Binding a nanobody to a GST N-terminal domain-containing protein

The surface covered by the nanobody ran from a partly acidic helix across an exposed loop, with neighbouring helices rich in lysine and arginine. It belonged to a GST N-terminal domain-containing protein from Bdellovibrionota. All structures and effects on binding described here were predicted by computer, not measured in a laboratory.

Target sequence: MRLQKLTETNILSVNKMSTLYHYVHCPYCIRVRMTLAFLDENYRDQVLQYDDESTPLKLTGVKMLPIWQDKSGKAMNESLDIIKHLDKDNRIPALKQADNEELENWLSKLGSNVHNLAMPYWVWTPEFKESSRNYFEAKKSKKRGPFKELAKNRNHFEEQIIKDLKYFESNLTPWYKSEEFTLADIMVAAHLWGLFVVPEFRFSDKMHSYLMAVKSKTKFDYHAPFWAN

Starting nanobody: EVQLLESGGGEVQPGGSLRLSCAASGFTVSDEFVSWYRQAPGKQREWVSTIGPRGNTGYAESVKGRFTISRDNAKNTLYLQMSSLRAEDTAVYYCAKRDDDSGSGSSSVLFYWGQGTLVTVKP

Predicted structure:
Amino acid sequence: MRLQKLTETNILSVNKMSTLYHYVHCPYCIRVRMTLAFLDENYRDQVLQYDDESTPLKLTGVKMLPIWQDKSGKAMNESLDIIKHLDKDNRIPALKQADNEELENWLSKLGSNVHNLAMPYWVWTPEFKESSRNYFEAKKSKKRGPFKELAKNRNHFEEQIIKDLKYFESNLTPWYKSEEFTLADIMVAAHLWGLFVVPEFRFSDKMHSYLMAVKSKTKFDYHAPFWAN
Amino acid sequence: EVQLLESGGGEVQPGGSLRLSCAASGFTVSDEFVSWYRQAPGKQREWVSTIGPRGNTGYAESVKGRFTISRDNAKNTLYLQMSSLRAEDTAVYYCAKRDDDSGSGSSSVLFYWGQGTLVTVKP
């Protein structure tokens, strides 16, 4: 039988790890994954199927990821709250409030176009079972229309994304509006990693170099959950 | 127009039971994630229970085994059956519907809220 059947509070606490429940392509989940990699934190990586309603409801009552569950079993969501909770030593500086508000408005626009371009391809990465693919497509198609039609219109979304990224590139010094890596770089990169799944999509040389610098700085590996099997 | 109207609150002795109702209009309860939240005076609103479109349920640890969420699709109504009530269950109870149309880059989930119904567990 198992050691944990009893009783040893110290044995149980030694075996417990904090858990990140996440969807692989979700930008808000990726923010937390990037933060954990940057902080070199040990945790259990738990990818959920998108049609798993039960786990998020049991943990927080909201079907929304990311969810961080600490060693005591207490769960929280909201990516920026999780990041603040994890970064107790303030190793990740923030931009000034006005710059953050501008960034969040820009990310709202960018995120919509990224989702329209990428979601038709996201559902085919290895972590999606057929039932989750069907669930995801049914939910997202209500607002965005059929994925087949989004894929046919990909040039439109791609052009909008490239335009938004030209604006972003003009603000790199060499990080976004900063000489130092900040939370803003995590937030932006988190929305962009999922574009690597889109066949033949290419970032500009400057944006690609930026994302590689973010990867190097954080030691984040976007593809690990796909291919580690 | 989404509307949520709670009822069934009142005063009860410890160990007693109450059933809360939430009459919904402007949406179909069985198509949505619908929840009960509660707020004690001076405290933040806390999650109590949720039921999703597939009928999966979730409960806060503090109420698990004592509270049961359910719905009546014909009446478009959400229920919370509360039993084994304790003093710490005293709060205003709110019905909530998740706003699925938040398709922005926002990290926050928005809800539509009812007006609340007061539950008081007397000593």
């Amino acid at each position: 039988m198992r050691l944990q059947k009893l009783t040893e509070t110290n044995i149980l606490s030694v075996n417990k790890m904090s858990t990140l429940y996440h969807y692989v392509h979700c930008p808000y989940c990726i923010r937390v994954r990037m933060t954990l990699a940057f902080l070199d934190e040990n945790y259990r990586d738990q990818v959920l199927q998108y049609d798993d309603e039960s786990t998020p409801l049991k943990l927080t009552g909201v079907k929304m990821l990311p969810i961080w569950q600490d060693k005591s079993g207490k769960a929280m969501n909201e990516s920026l709250d999780i990041i603040k909770h994890l970064d107790k030593d303030n190793r990740i500086p923030a931009l000034k409030q006005a710059d953050n508000e501008e960034l969040e408005n820009w990310l709202s626009k960018l995120g919509s176009n990224v989702h329209n371009l990428a979601m038709p391809y996201w559902v085919w990465t290895p972590e999606f079972k057929e039932s989750s693919r069907n669930y995801f497509e049914a939910k997202k198609s209500k607002k965005r229309g059929p994925f087949k039609e989004l894929a046919k219109n990909r040039n439109h979304f791609e052009e909008q994304i490239i335009k938004d990224l030209k604006y972003f590139e003009s603000n790199l010094t060499p990080w976004y509006k900063s000489e130092e890596f900040t939370l803003a770089d995590i937030m932006v990169a988190a929305h962009l990693w999922g574009l690597f799944v889109v066949p033949e999509f290419r970032f500009s040389d400057k944006m690609h170099s930026y994302l590689m610098a973010v990867k190097s700085k954080t030691k984040f590996d976007y593809h690990a959950p796909f291919w580690a099997n | 127009e989404v509307q949520l109207l709670e009822s069934g609150g009142g005063e009860v002795q410890p160990g007693g039971s109450l059933r809360l109702s939430c009459a919904a209009s402007g949406f179909t309860v069985s198509d949505e994630f619908v929840s009960w939240y509660r707020q004690a005076p001076g405290k933040q609103r806390e999650w109590v229970s949720t039921i999703g479109p597939r009928g999966n349920t979730g409960y806060a640890e503090s109420v698990k085994g004592r509270f049961t969420i359910s719905r009546d699709n014909a009446k478009n109504t959400l229920y919370l059956q509360m039993s084994s009530l304790r003093a710490e269950d005293t709060a205003v109870y709110y019905c909530a519907k998740r706003d699925d149309d938040s398709g922005s880059g926002s990290s926050s989930v928005l809800f539509y809220w009812g007006q609340g119904t007061l539950v008081t567990v007397k000593p």

Residues were numbered sequentially along each chain, without an antibody numbering scheme. Each variant was compared with its parent, the best design up to that point.

The first variant combined Y59E in CDR2 with G103D in CDR3. Neither Tyr59 nor Gly103 had made lasting contact with the target. The resulting complex was predicted to be tighter than the starting one, and both mutations were kept. Glu59 still had no regular partner, while Asp103 just reached the target's Lys143 and Arg144. An acid near these basic residues may have helped, but the two mutations were not tested separately.

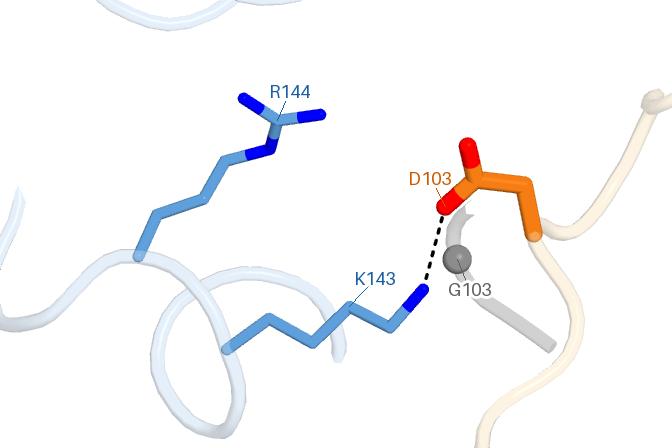
G103D beside target Lys143 and Arg144, with the old binder overlaid on the new pose, the old residue gray, the new one orange and target residues blue. Only one of the repeated predictions is pictured each time, with dashes for its possible hydrogen bonds; only those that persist from model to model count as bonds in the text.

F33N replaced a CDR1 ring that lay against the target's Glu53, Leu57 and Lys63. In the prediction, this variant seemed to bind far less strongly than the parent. Asn33 retained only Lys63, and the binder's Trp47 and Val109 also lost contacts. A small polar amide probably could not cover the leucine and the aliphatic stems of the charged residues as the ring had.

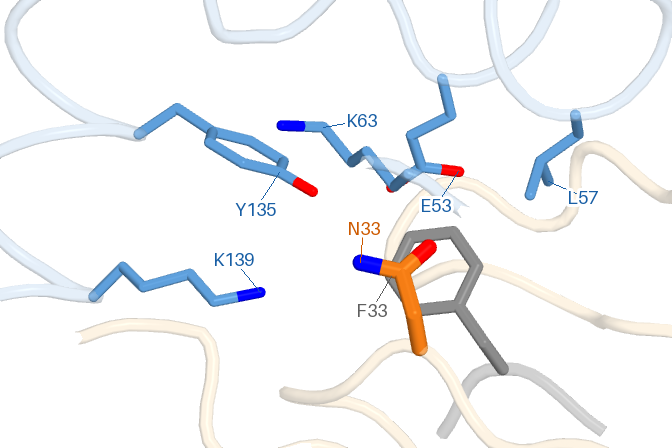
F33N among target Glu53, Leu57 and Lys63.

N56D altered a CDR2 residue resting on the target's Glu53 and Ser54. It appeared highly beneficial to predicted binding and was carried forward. Asp56 still touched Ser54 but placed its negative charge near Glu53, and the binder's Arg54 lost its salt bridge to target Asp51. These contacts did not explain the gain.

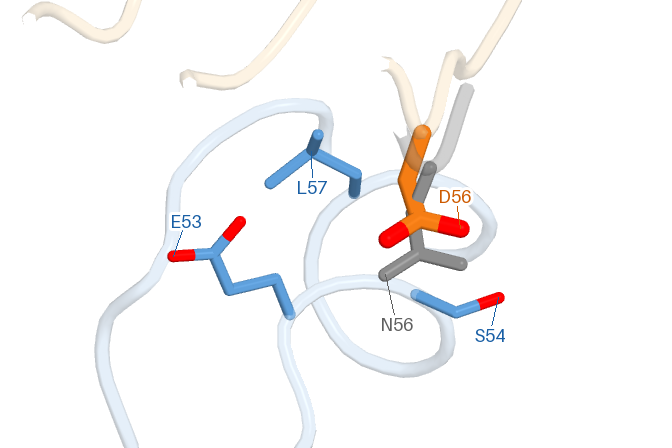
N56D near target Glu53, Ser54 and Leu57.

The next variant paired F33H with S107M. Phe33 had contacted target Glu53, Leu57 and Lys63, and Ser107 in CDR3 had touched target Tyr28. Introducing the pair sharply lowered the computed affinity. His33 hydrogen-bonded to Glu53 and stayed against Leu57 and Lys63. Met107 met target Val62, Met64 and Glu78, while the binder's Val109 lost the first two. Either the more polar ring or the displacement of Val109 could have been responsible.

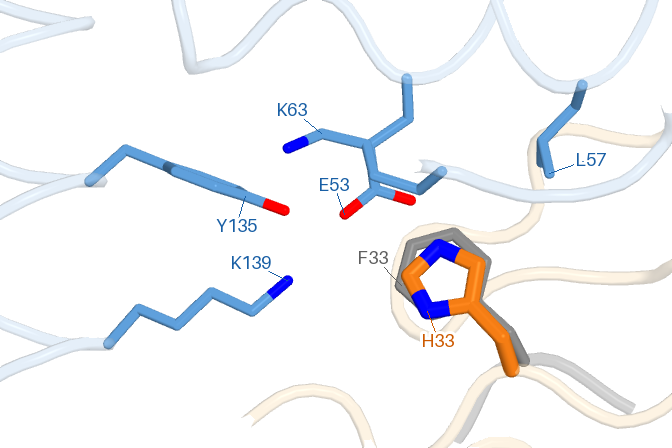
F33H with target Glu53, Leu57 and Lys63.

R54L changed a CDR2 arginine that hydrogen-bonded to the backbone of target Asp51 and leaned on Glu53 and Tyr135. The modelled complex was much looser than the parent's. Leu54 touched all three residues, but its side chain could not donate a hydrogen bond. Loss of that bond, or of positive charge beside two acids, was the likely cost.

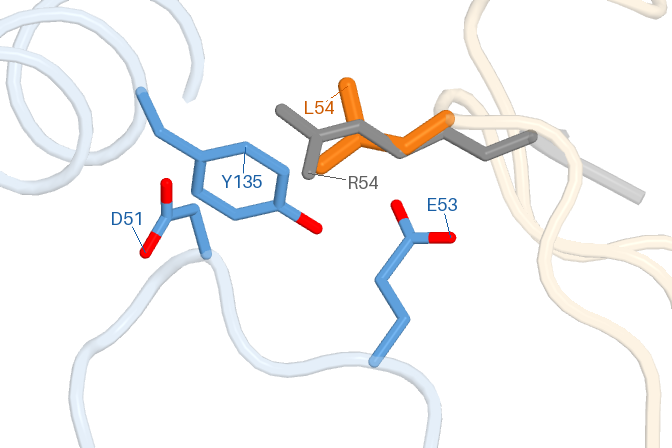
R54L beside target Asp51, Glu53 and Tyr135.

T50F replaced a CDR2 threonine that sat against target Leu57 and Gly61 and hydrogen-bonded to the Gly61 backbone. This variant was predicted to bind far more weakly than the parent. It could not be placed reliably on the target, so its contacts were unknown. The ring lacked threonine's hydroxyl and may have been too large for the space.

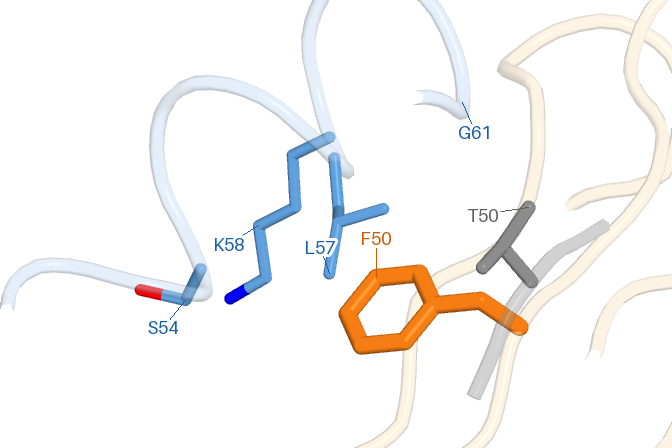
T50F with target Ser54, Leu57, Lys58 and Gly61.

R54S and S108T were made together. Arg54 had engaged target Asp51, Glu53 and Tyr135, whereas Ser108 in CDR3 only grazed target Glu78. The pair appeared very detrimental to modelled binding. Ser54 hydrogen-bonded to Glu53 but reached neither Asp51 nor Tyr135, and Thr108 remained at the edge of Glu78. By analogy with R54L, losing the long, positive side chain was a plausible cause, although a contribution from S108T could not be excluded.

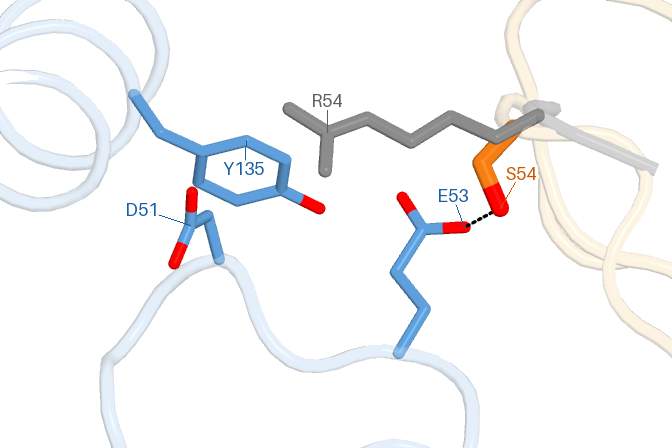
R54S near target Asp51, Glu53 and Tyr135.

T50Y put a phenol where Thr50 had met target Leu57 and Gly61. The mutation greatly reduced the expected affinity, and no dependable pose emerged. A hydroxyl at the far end of a ring presumably could not stand in for one close to the backbone.

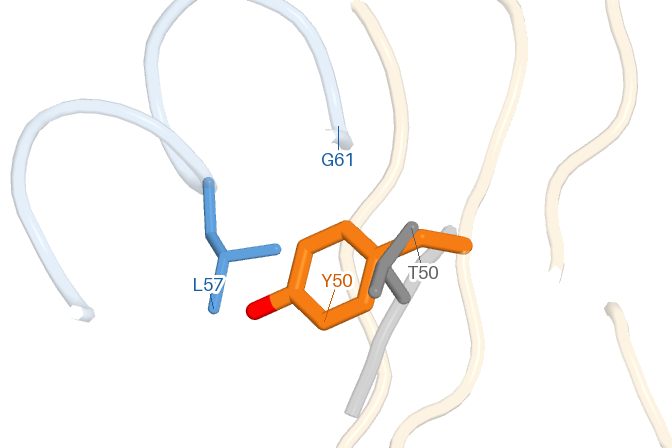
T50Y beside target Leu57 and Gly61.

T50D exchanged the same threonine, with its bond to target Gly61, for an acid of similar size. The complex was predicted to be far looser than the parent's, and its geometry was again uncertain. Bulk alone therefore seemed an incomplete explanation at this position. A carboxylate cannot donate a hydrogen bond and is costly to bury beside a leucine.

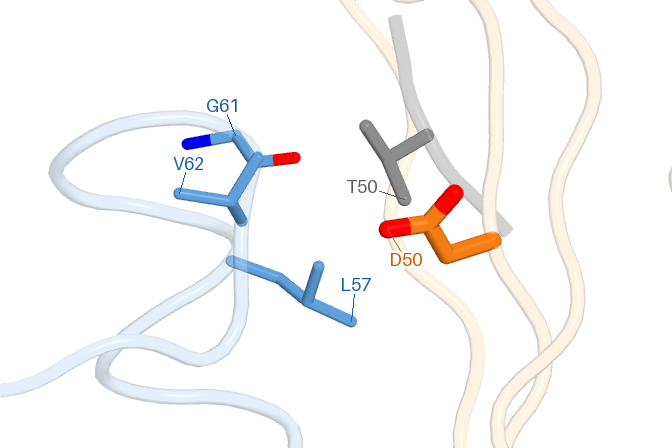
T50D with target Leu57, Gly61 and Val62.

G52K in CDR2 was combined with F111S in CDR3. Gly52 had lightly brushed target Leu57, as Phe111 had Val62. The modelled variant seemed to bind much less strongly than the parent and had no trustworthy pose. Lysine may have crowded the target helix, or removing the ring may have unsettled CDR3, but the effects could not be separated.

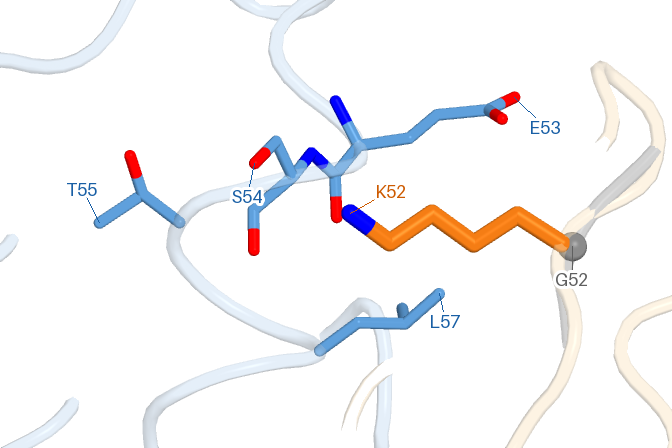
G52K, overlaid on the parent's pose, near target Glu53, Ser54, Thr55 and Leu57.

R98Q changed a CDR3 arginine that hydrogen-bonded to the backbone of target Lys63. It appeared beneficial to computed binding, and the variant became the parent. Gln98 bonded to the backbones of both Gly61 and Lys63 and rested on Val62. Further along CDR3, Asp100 gained a salt bridge to target Lys140, and Ser102 gained backbone hydrogen bonds with target Tyr28 and His115. The shorter, neutral amide probably suited the lysine-bearing target loop better.

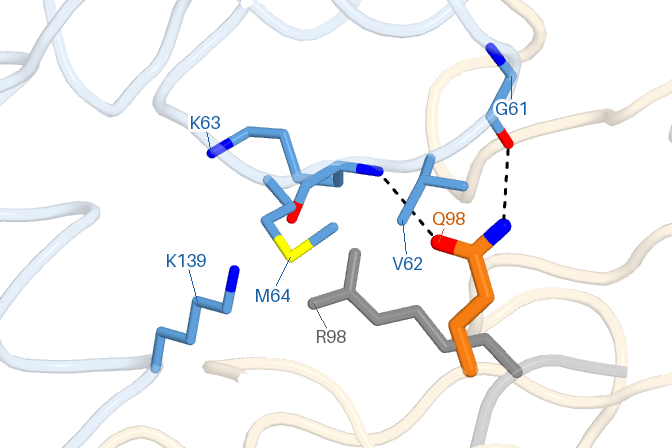
R98Q alongside target Gly61, Val62, Lys63 and Met64.

R54D was then paired with V109W. In this parent Arg54 bonded to the target's Asp51 backbone and formed a salt bridge with Glu53, while Val109 in CDR3 covered target Val62 and Met64. Introducing both mutations lowered the predicted affinity substantially. Asp54 lost the arginine's bonds and faced the like charge of Glu53, and Trp109 touched Lys63 and Met64 but not Val62. Charge reversal may have hurt, though the larger ring could have shared the blame.

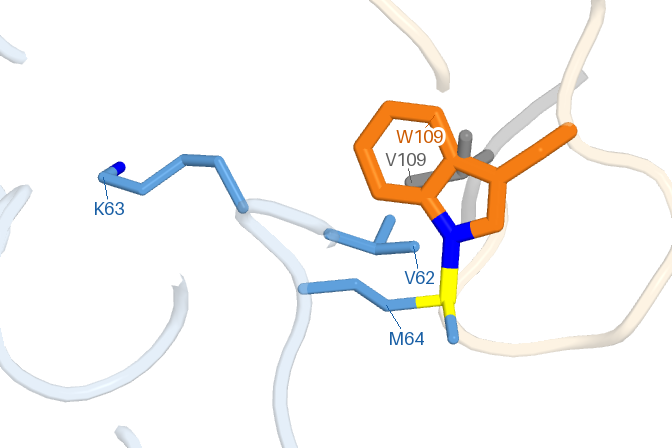
V109W beside target Val62, Lys63 and Met64.

F33Y added a hydroxyl to the ring lying on target Glu53, Leu57 and Lys63. The computed complex was looser than the parent's. Tyr33 kept all three contacts and hydrogen-bonded to Glu53, but the binder's Gln98, Asp100 and Ser102 each lost a polar interaction. Accommodating the hydroxyl may have disturbed CDR3 enough to outweigh the added bond.

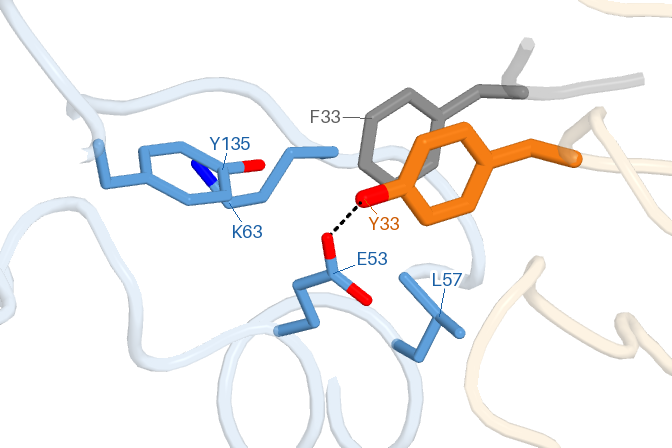
F33Y among target Glu53, Leu57, Lys63 and Tyr135.

T50Y was also made in the Gln98 parent, where Thr50 still touched target Leu57 and bonded to Gly61. This variant was expected to bind far less strongly than the parent. Tyr50 contacted both residues without the hydrogen bond, the nanobody shifted, and its Arg54 lost contacts with target Asp51 and Glu53. New salt bridges from CDR3 apparently did not compensate.

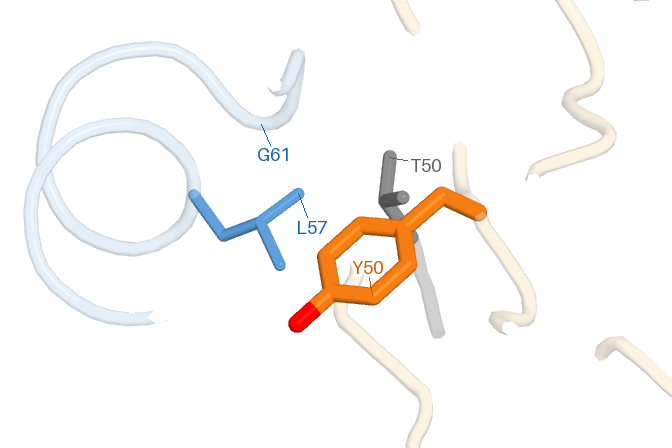
T50Y in the Gln98 background, with target Leu57 and Gly61.

The best design overall carried N56D, Y59E, R98Q and G103D. It was predicted to bind far better than the starting nanobody, with a confidently modelled interface.

Final nanobody: EVQLLESGGGEVQPGGSLRLSCAASGFTVSDEFVSWYRQAPGKQREWVSTIGPRGDTGEAESVKGRFTISRDNAKNTLYLQMSSLRAEDTAVYYCAKQDDDSDSGSSSVLFYWGQGTLVTVKP

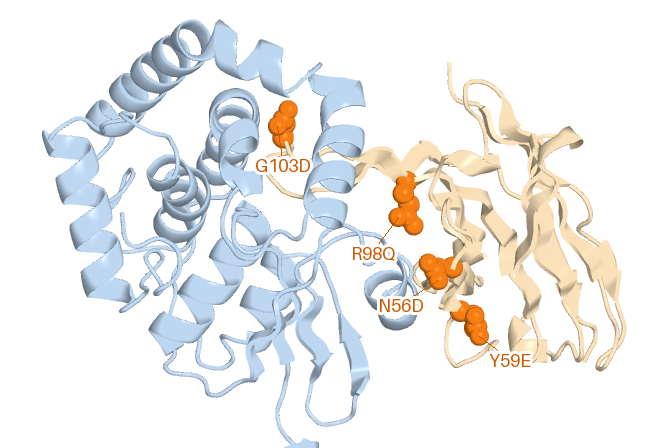
The whole final complex, with the target pale blue, the binder pale orange and the side chains changed from the start as orange spheres.

The predictions favored a binder that covered target Leu57 and the adjacent loop with a plain aromatic ring at Phe33 and a small hydrogen-bond donor at Thr50, flanked by Trp47 and Val109. They preferred the long, positive Arg54 beside target Asp51 and Glu53, the neutral Gln98 against the loop backbone and, for unclear reasons, aspartate at position 56. In the final model, CDR3's Asp100, Asp101 and Asp103 paired with the target's basic patch of Lys140, Lys143 and Arg144, although none was tested alone. The predictions disfavored more polar residues at binder position 33, bulky or acidic ones at 50, replacement of Arg54, and the combination of G52K with F111S.